User: The target is serine-threonine kinase receptor-associated protein.

Target sequence: MRPILLQGHERSITQIKYNREGDLLFSVAKDTVTNVWYSVNGERLGTYNGHTGAVWCVDCDWDTKNVLTGSADNSCRLWDCQTGKQLALLETNSAVRTCGFDYSGNIIMFSTDKQMGYQCFLNFFDLRDPQQIGTCT

Starting minibinder: SIDNPNVDPAKVRKFLEELLKEAKDPKIRKKIRKALRGGPKDQIALLRELHADPEIDDNLLSAIESFMRSV

All structures and effects here are computed predictions, and none is measured.

Does the binder mutant E65→M, R69→K fit the target better?

Advisor: No, predicted binding worsens. In binder helix 4, E65 lies against target G53 and A72 and hydrogen-bonds to the backbone of A54, while binder R69 touches target N74. The mutant has no reliable pose. Methionine cannot replace that hydrogen bond, though either substitution could be responsible. The starting design remains the parent, the best so far.

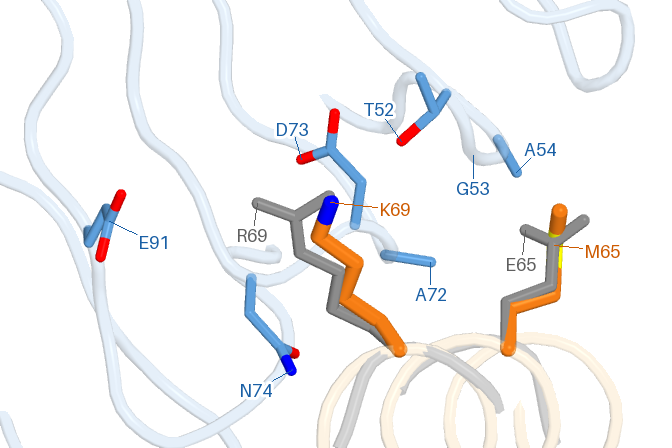
E65→M and R69→K near target G53, A54 and N74, with old side chains gray, new ones orange and target residues blue. Each close-up shows one of several predicted models, with close polar atoms joined by dashes; the discussion ignores those that don't recur across predictions.

User: Is L19→V with A63→K likely to harm binding?

Advisor: Yes, it is predicted to be harmful. Binder L19, in helix 1, rests on target M116, which binder A63 in helix 4 only grazes. The mutant cannot be placed with confidence. Valine may fall short of the methionine, or lysine may crowd it.

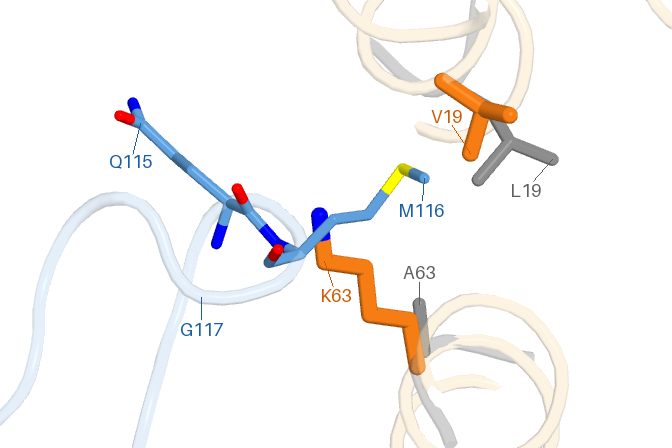
L19→V and A63→K, laid onto the parent's pose, near target Q115 and M116.

User: How would K27→E, R48→K and N59→E change engagement with the target?

Advisor: They strengthen predicted engagement, and this mutant becomes the parent. Binder N59, in helix 4, hydrogen-bonds to target R97 and touches M116; glutamate instead forms a salt bridge with R97. Binder K14 and E18 also gain contact with target M116, and the binder's A63 backbone bonds to target Q115. Positions 27 and 48, in helices 2 and 3, make no lasting contact, so the charge pair is a plausible cause, although it is not isolated.

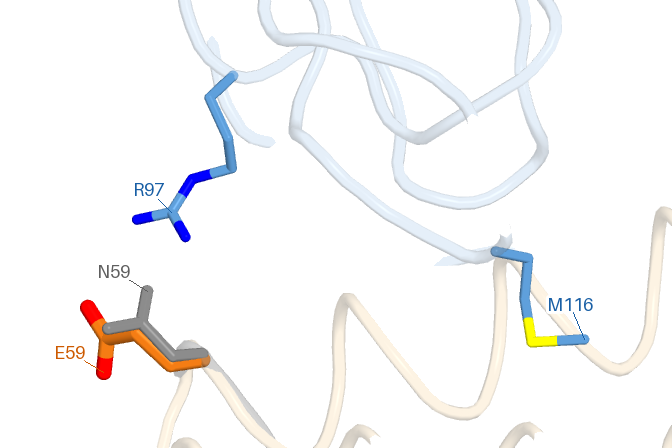
N59→E beside target R97 and M116.

User: Tell me whether S62→E, F67→I and R69→N affect binding.

Advisor: They seem to: modelled binding weakens greatly. In the parent's helix 4, S62 sits against target W56 and hydrogen-bonds to it, F67 touches target M116, and R69 meets target D73 and N74. No dependable pose emerges for the mutant. Glutamate may be too large for the serine's place, but the other substitutions could contribute.

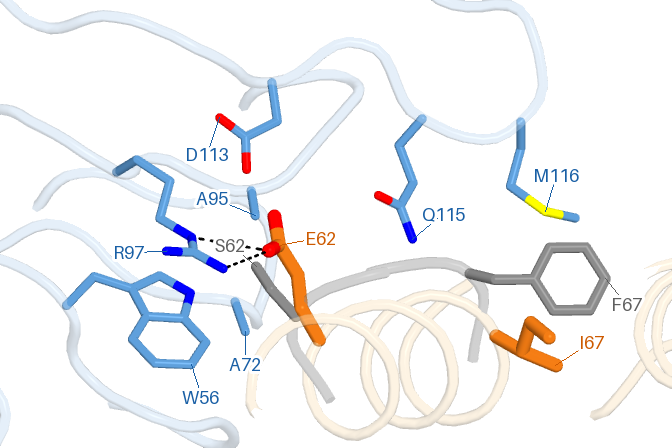
S62→E and F67→I near target W56, R97 and M116.

User: I'm curious whether F15→L, A63→Y and E65→F hold the target more firmly than the parent does.

Advisor: No, far less firmly in the prediction. Binder F15, in helix 1, contacts target Q115 and M116, while binder A63 and E65 hydrogen-bond to target Q115 and A54, respectively. The mutant's placement is uncertain. The new aromatic rings may crowd helix 4, and phenylalanine cannot accept glutamate's hydrogen bond.

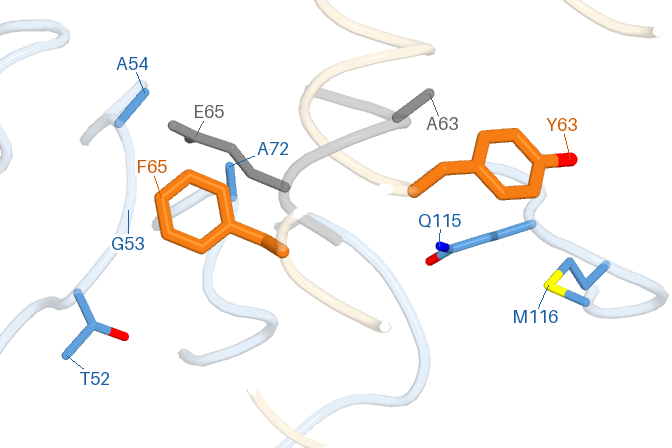
E65→F and A63→Y near target G53, A54, Q115 and M116.

User: Predict the effect of D58→F with A63→S on complex formation.

Advisor: Complex formation is predicted to be strongly disfavoured. Binder D58, in helix 4, forms a salt bridge with target K30 and leans on W56; binder A63 bonds to target Q115 through its backbone. The mutant finds no convincing pose. Losing the charge pair is a reasonable explanation, though the serine's effect cannot be separated out.

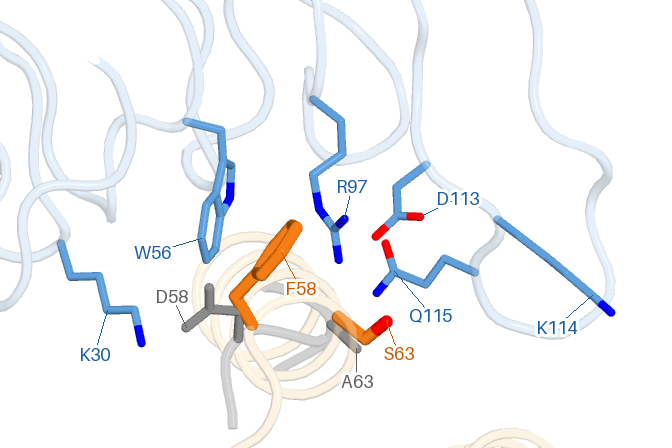
D58→F and A63→S near target K30, W56 and Q115.

User: Does L61→M with F67→I improve complementarity at the interface?

Advisor: No, computed binding worsens. At binder position 61 in helix 4, methionine keeps leucine's contact with target K30. At 67, isoleucine gives up phenylalanine's contact with target M116 and only brushes Q115. Binder K14 and E18 also lose hold of M116. New contacts from binder E22, E65 and R69 to target Y118, A72 and T52, respectively, apparently do not compensate.

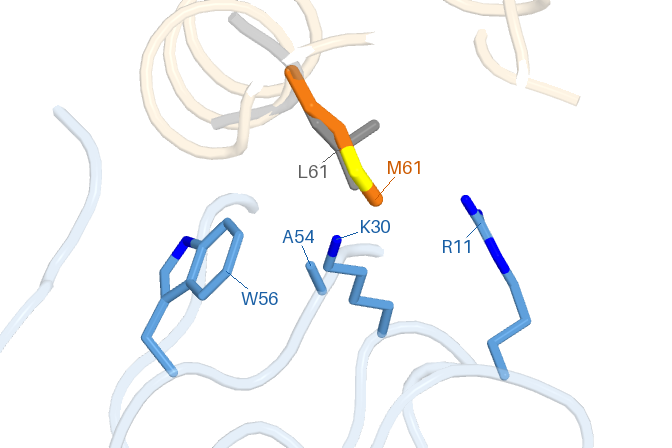
L61→M near target K30, A54 and W56.

User: Is L61→F alone likely to be harmful?

Advisor: Yes, it is predicted to be very harmful. Binder L61 lies against target K30, and with phenylalanine there is no trustworthy pose. Both side chains are hydrophobic, so shape is probably the issue: a broad, rigid ring may not fit beside the lysine.

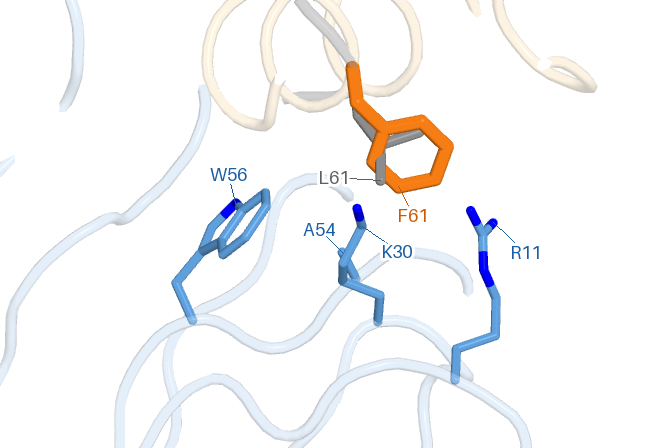
L61→F near target R11, K30 and W56.

User: How would S62→D change the binder's engagement?

Advisor: It sharply weakens predicted engagement. Binder S62 nestles against target W56 and hydrogen-bonds to it, whereas the aspartate mutant has no settled placement. This single substitution suggests that the site suits a small neutral hydroxyl, perhaps because a carboxylate is larger and costly to strip of water.

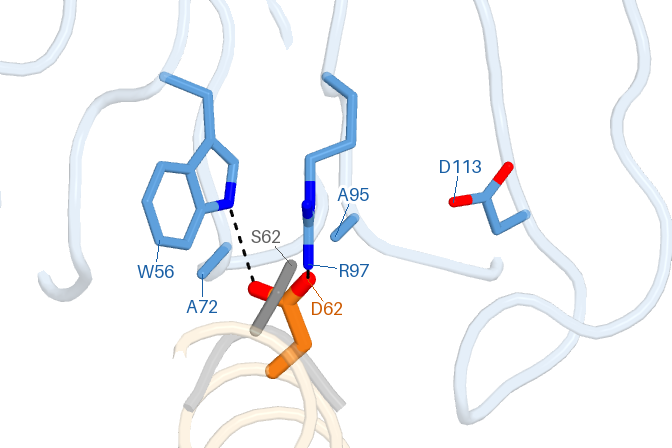
S62→D near target W56, R97 and D113.

User: Tell me whether E59→K, L61→E and S62→D affect binding.

Advisor: They appear to: predicted binding is much weaker. In the parent, these positions engage target R97, K30 and W56, respectively; the mutant cannot be positioned reliably. S62→D is damaging by itself, so this says little about the other two, although lysine would be expected to repel R97.

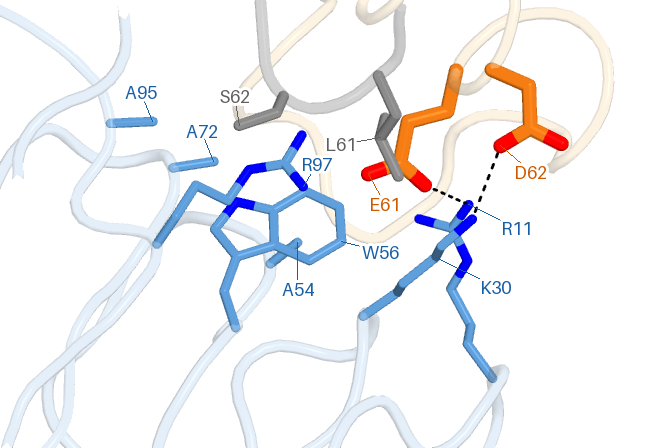
L61→E and S62→D near target K30, W56 and R97.

User: Does R69→A leave the target more firmly bound than the parent does?

Advisor: Yes, more firmly according to the prediction, and it becomes the parent. Binder R69 touches target D73 and N74; alanine keeps only D73, and binder F67 loses its contact with target M116. These contacts do not explain the gain. Alanine suits a helix and has no long side chain to immobilize, which might help.

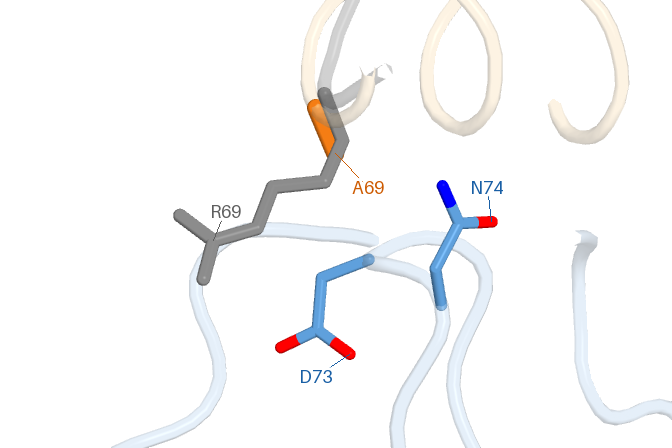
R69→A beside target D73 and N74.

User: Predict what D53→Y with S66→T does to complex formation.

Advisor: It is predicted to be heavily disfavoured. Binder D53, in a loop, scarcely reaches target R11. Binder S66, in helix 4, is closely engaged, with backbone hydrogen bonds to target A72 and N74 and side-chain bonds to N74 and the backbone of A95. The mutant lacks a reliable pose. Threonine's extra methyl may disturb this network, though the tyrosine could also matter.

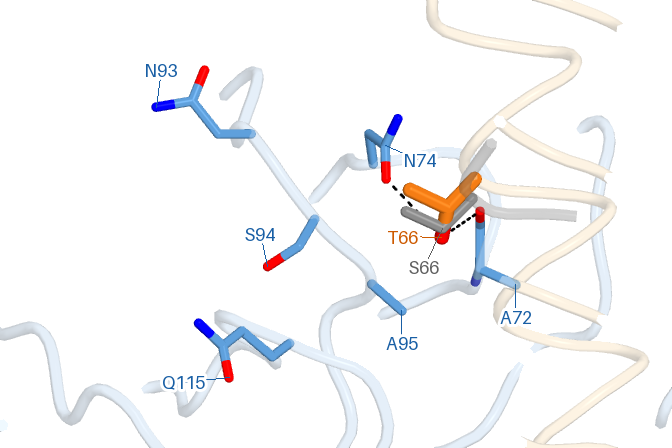
S66→T among target A72, N74 and A95.

User: Does D58→A with E59→Y improve the fit?

Advisor: No, modelled binding becomes far worse. Binder A58 still touches target W56 but cannot pair with K30, and binder Y59 makes no stable contact where glutamate paired with target R97. Binder S66 swaps its bond to target A95 for one to Q115, which loses its bond to binder A63. Removing both salt bridges probably drives the decline.

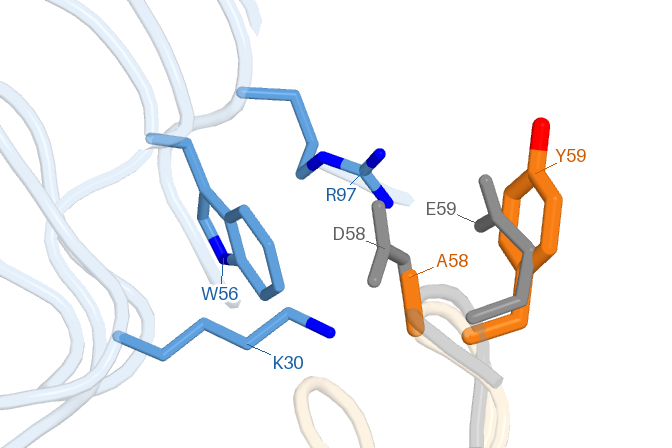
D58→A and E59→Y near target K30, W56 and R97.

User: Are D53→T, E59→K and L61→V likely to hurt binding?

Advisor: Yes, the predicted harm is large. Binder T53 and K59 have no consistent target contact, so the faint touch on target R11 and the salt bridge to R97 are gone. Binder V61 rests on target W56 instead of K30. Charge reversal beside an arginine is a likely cause, though it is not isolated.

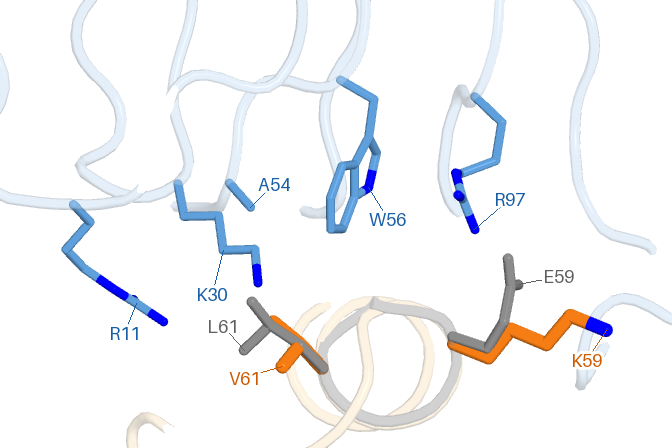
L61→V and E59→K near target K30, W56 and R97.

User: How would E59→S with A69→G change engagement?

Advisor: It greatly weakens computed engagement. Binder S59 hardly reaches target R97, and binder G69 skims target N74 where alanine rested on D73. Removing E59 also removes a like charge near target D113, but any relief seems outweighed by the lost salt bridge, glycine's tendency to loosen helices, or both.

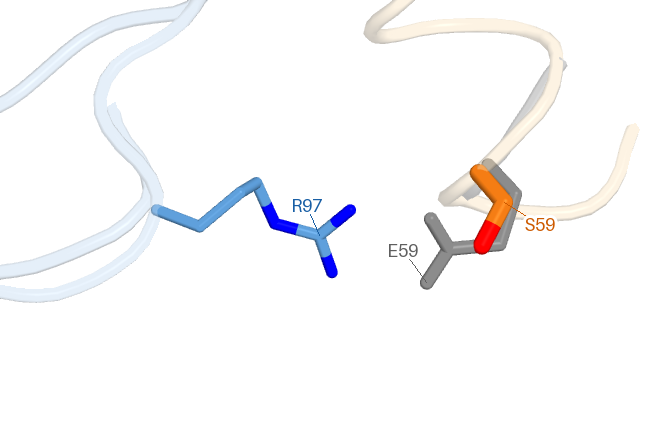
E59→S beside target R97.

User: Tell me whether E65→D affects binding.

Advisor: It doesn't appear to: predicted binding is about the same, and the parent stays. Aspartate keeps the contacts with target G53 and A72 and the hydrogen bond to the A54 backbone, so either carboxylate seems to serve. The backbones of binder H51 and D53 gain bonds to target R11, while bonds from binder A63 to target Q115 and binder S66 to target A95 disappear.

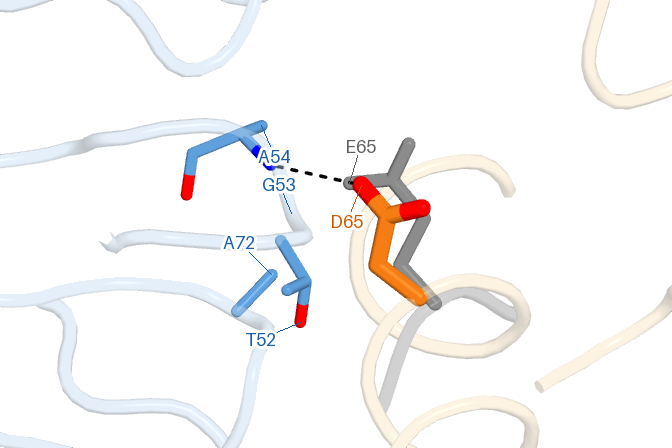
E65→D near target G53, A54 and A72.

User: I'm curious whether S62→D, E65→D and A69→R give a firmer hold than the parent's.

Advisor: No, the expected hold is far weaker. The parent uses these positions to contact target W56, the G53–A54 loop and D73, respectively, and the mutant has no clear pose. This agrees with the single substitutions: S62→D is very damaging, E65→D is about neutral, and arginine at 69 fares worse than alanine.

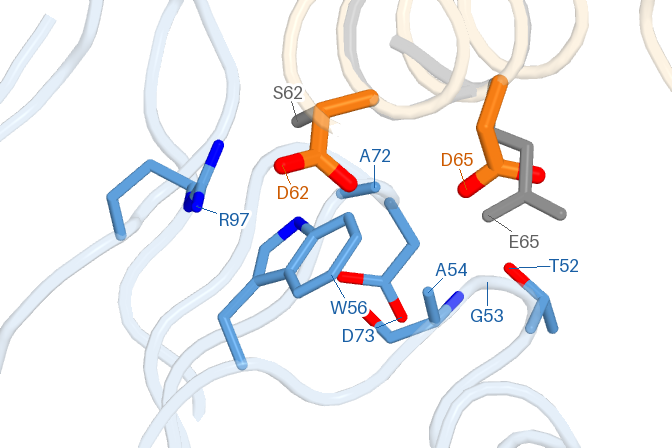
E65→D and S62→D, laid onto the parent's pose, near target G53, A54 and W56.

User: Predict the outcome of A63→Y for complex formation.

Advisor: Complex formation is predicted to be disfavoured. Tyrosine lies against target Q115 and M116, but alanine's backbone hydrogen bond to Q115 is lost, as is the bond from binder S66 to target A95. The ring may nudge helix 4 out of position, costing more than the added contact returns.

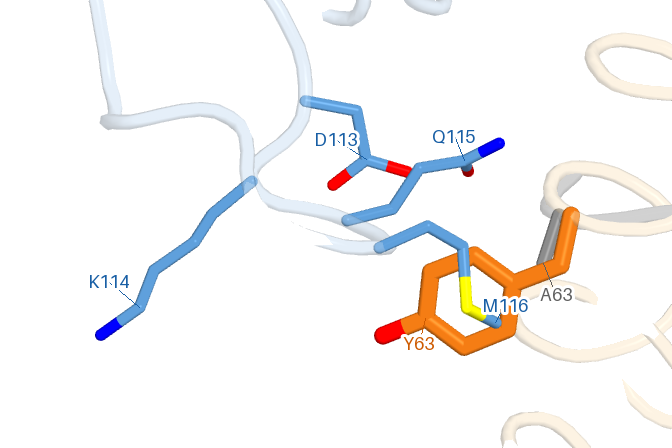
A63→Y beside target Q115 and M116.

User: Does F15→L with P54→D improve complementarity?

Advisor: Yes, predicted binding improves, and both substitutions are kept. Binder L15 retains phenylalanine's contact with target M116, and binder F67 regains its own. In the binder's loop, P54 has no regular partner, whereas D54 forms a salt bridge with target R11. That pair may explain the gain, but neither substitution is tested alone.

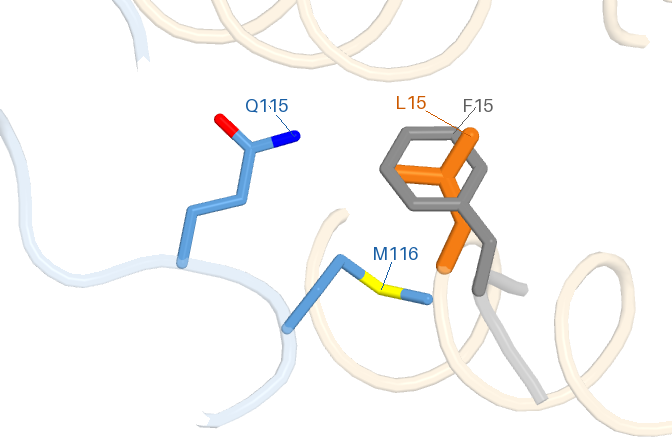
F15→L beside target Q115 and M116.

User: Which design is best overall, and what does this target want?

Advisor: The best design is: SIDNPNVDPAKVRKLLEELLKEAKDPEIRKKIRKALRGGPKDQIALLKELHADDEIDDELLSAIESFMASV

It carries F15→L, K27→E, R48→K, P54→D, N59→E and R69→A. Its interface is modelled with confidence, and its predicted binding is far better than the starting design's.

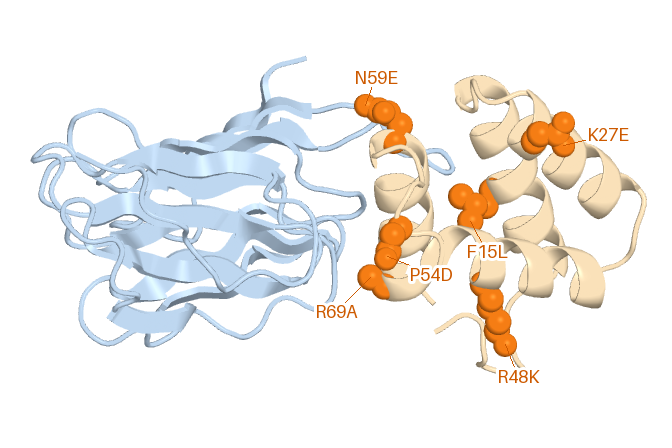
The final complex, with the target pale blue, the binder pale orange and side chains that differ from the start as orange spheres.

The predictions favor acidic binder residues facing the target's basic ones: D54 with R11, D58 with K30 and E59 with R97. Helix 4 carries most of the interface. It does best with serine at 62 against target W56, serine at 66 among target A72, N74 and A95, leucine at 61 against target K30, and either glutamate or aspartate at 65 for the backbone of target A54. Alanine suits 63 and 69, while binder K14, L15, E18 and F67 gather around target M116.

The clearest things to avoid are aromatic rings at 61 or 63 and aspartate at 62. Mutants that remove the acids at 58 or 59, enlarge S66 or replace F67 with isoleucine are also predicted to bind worse, although that evidence comes only from combined substitutions.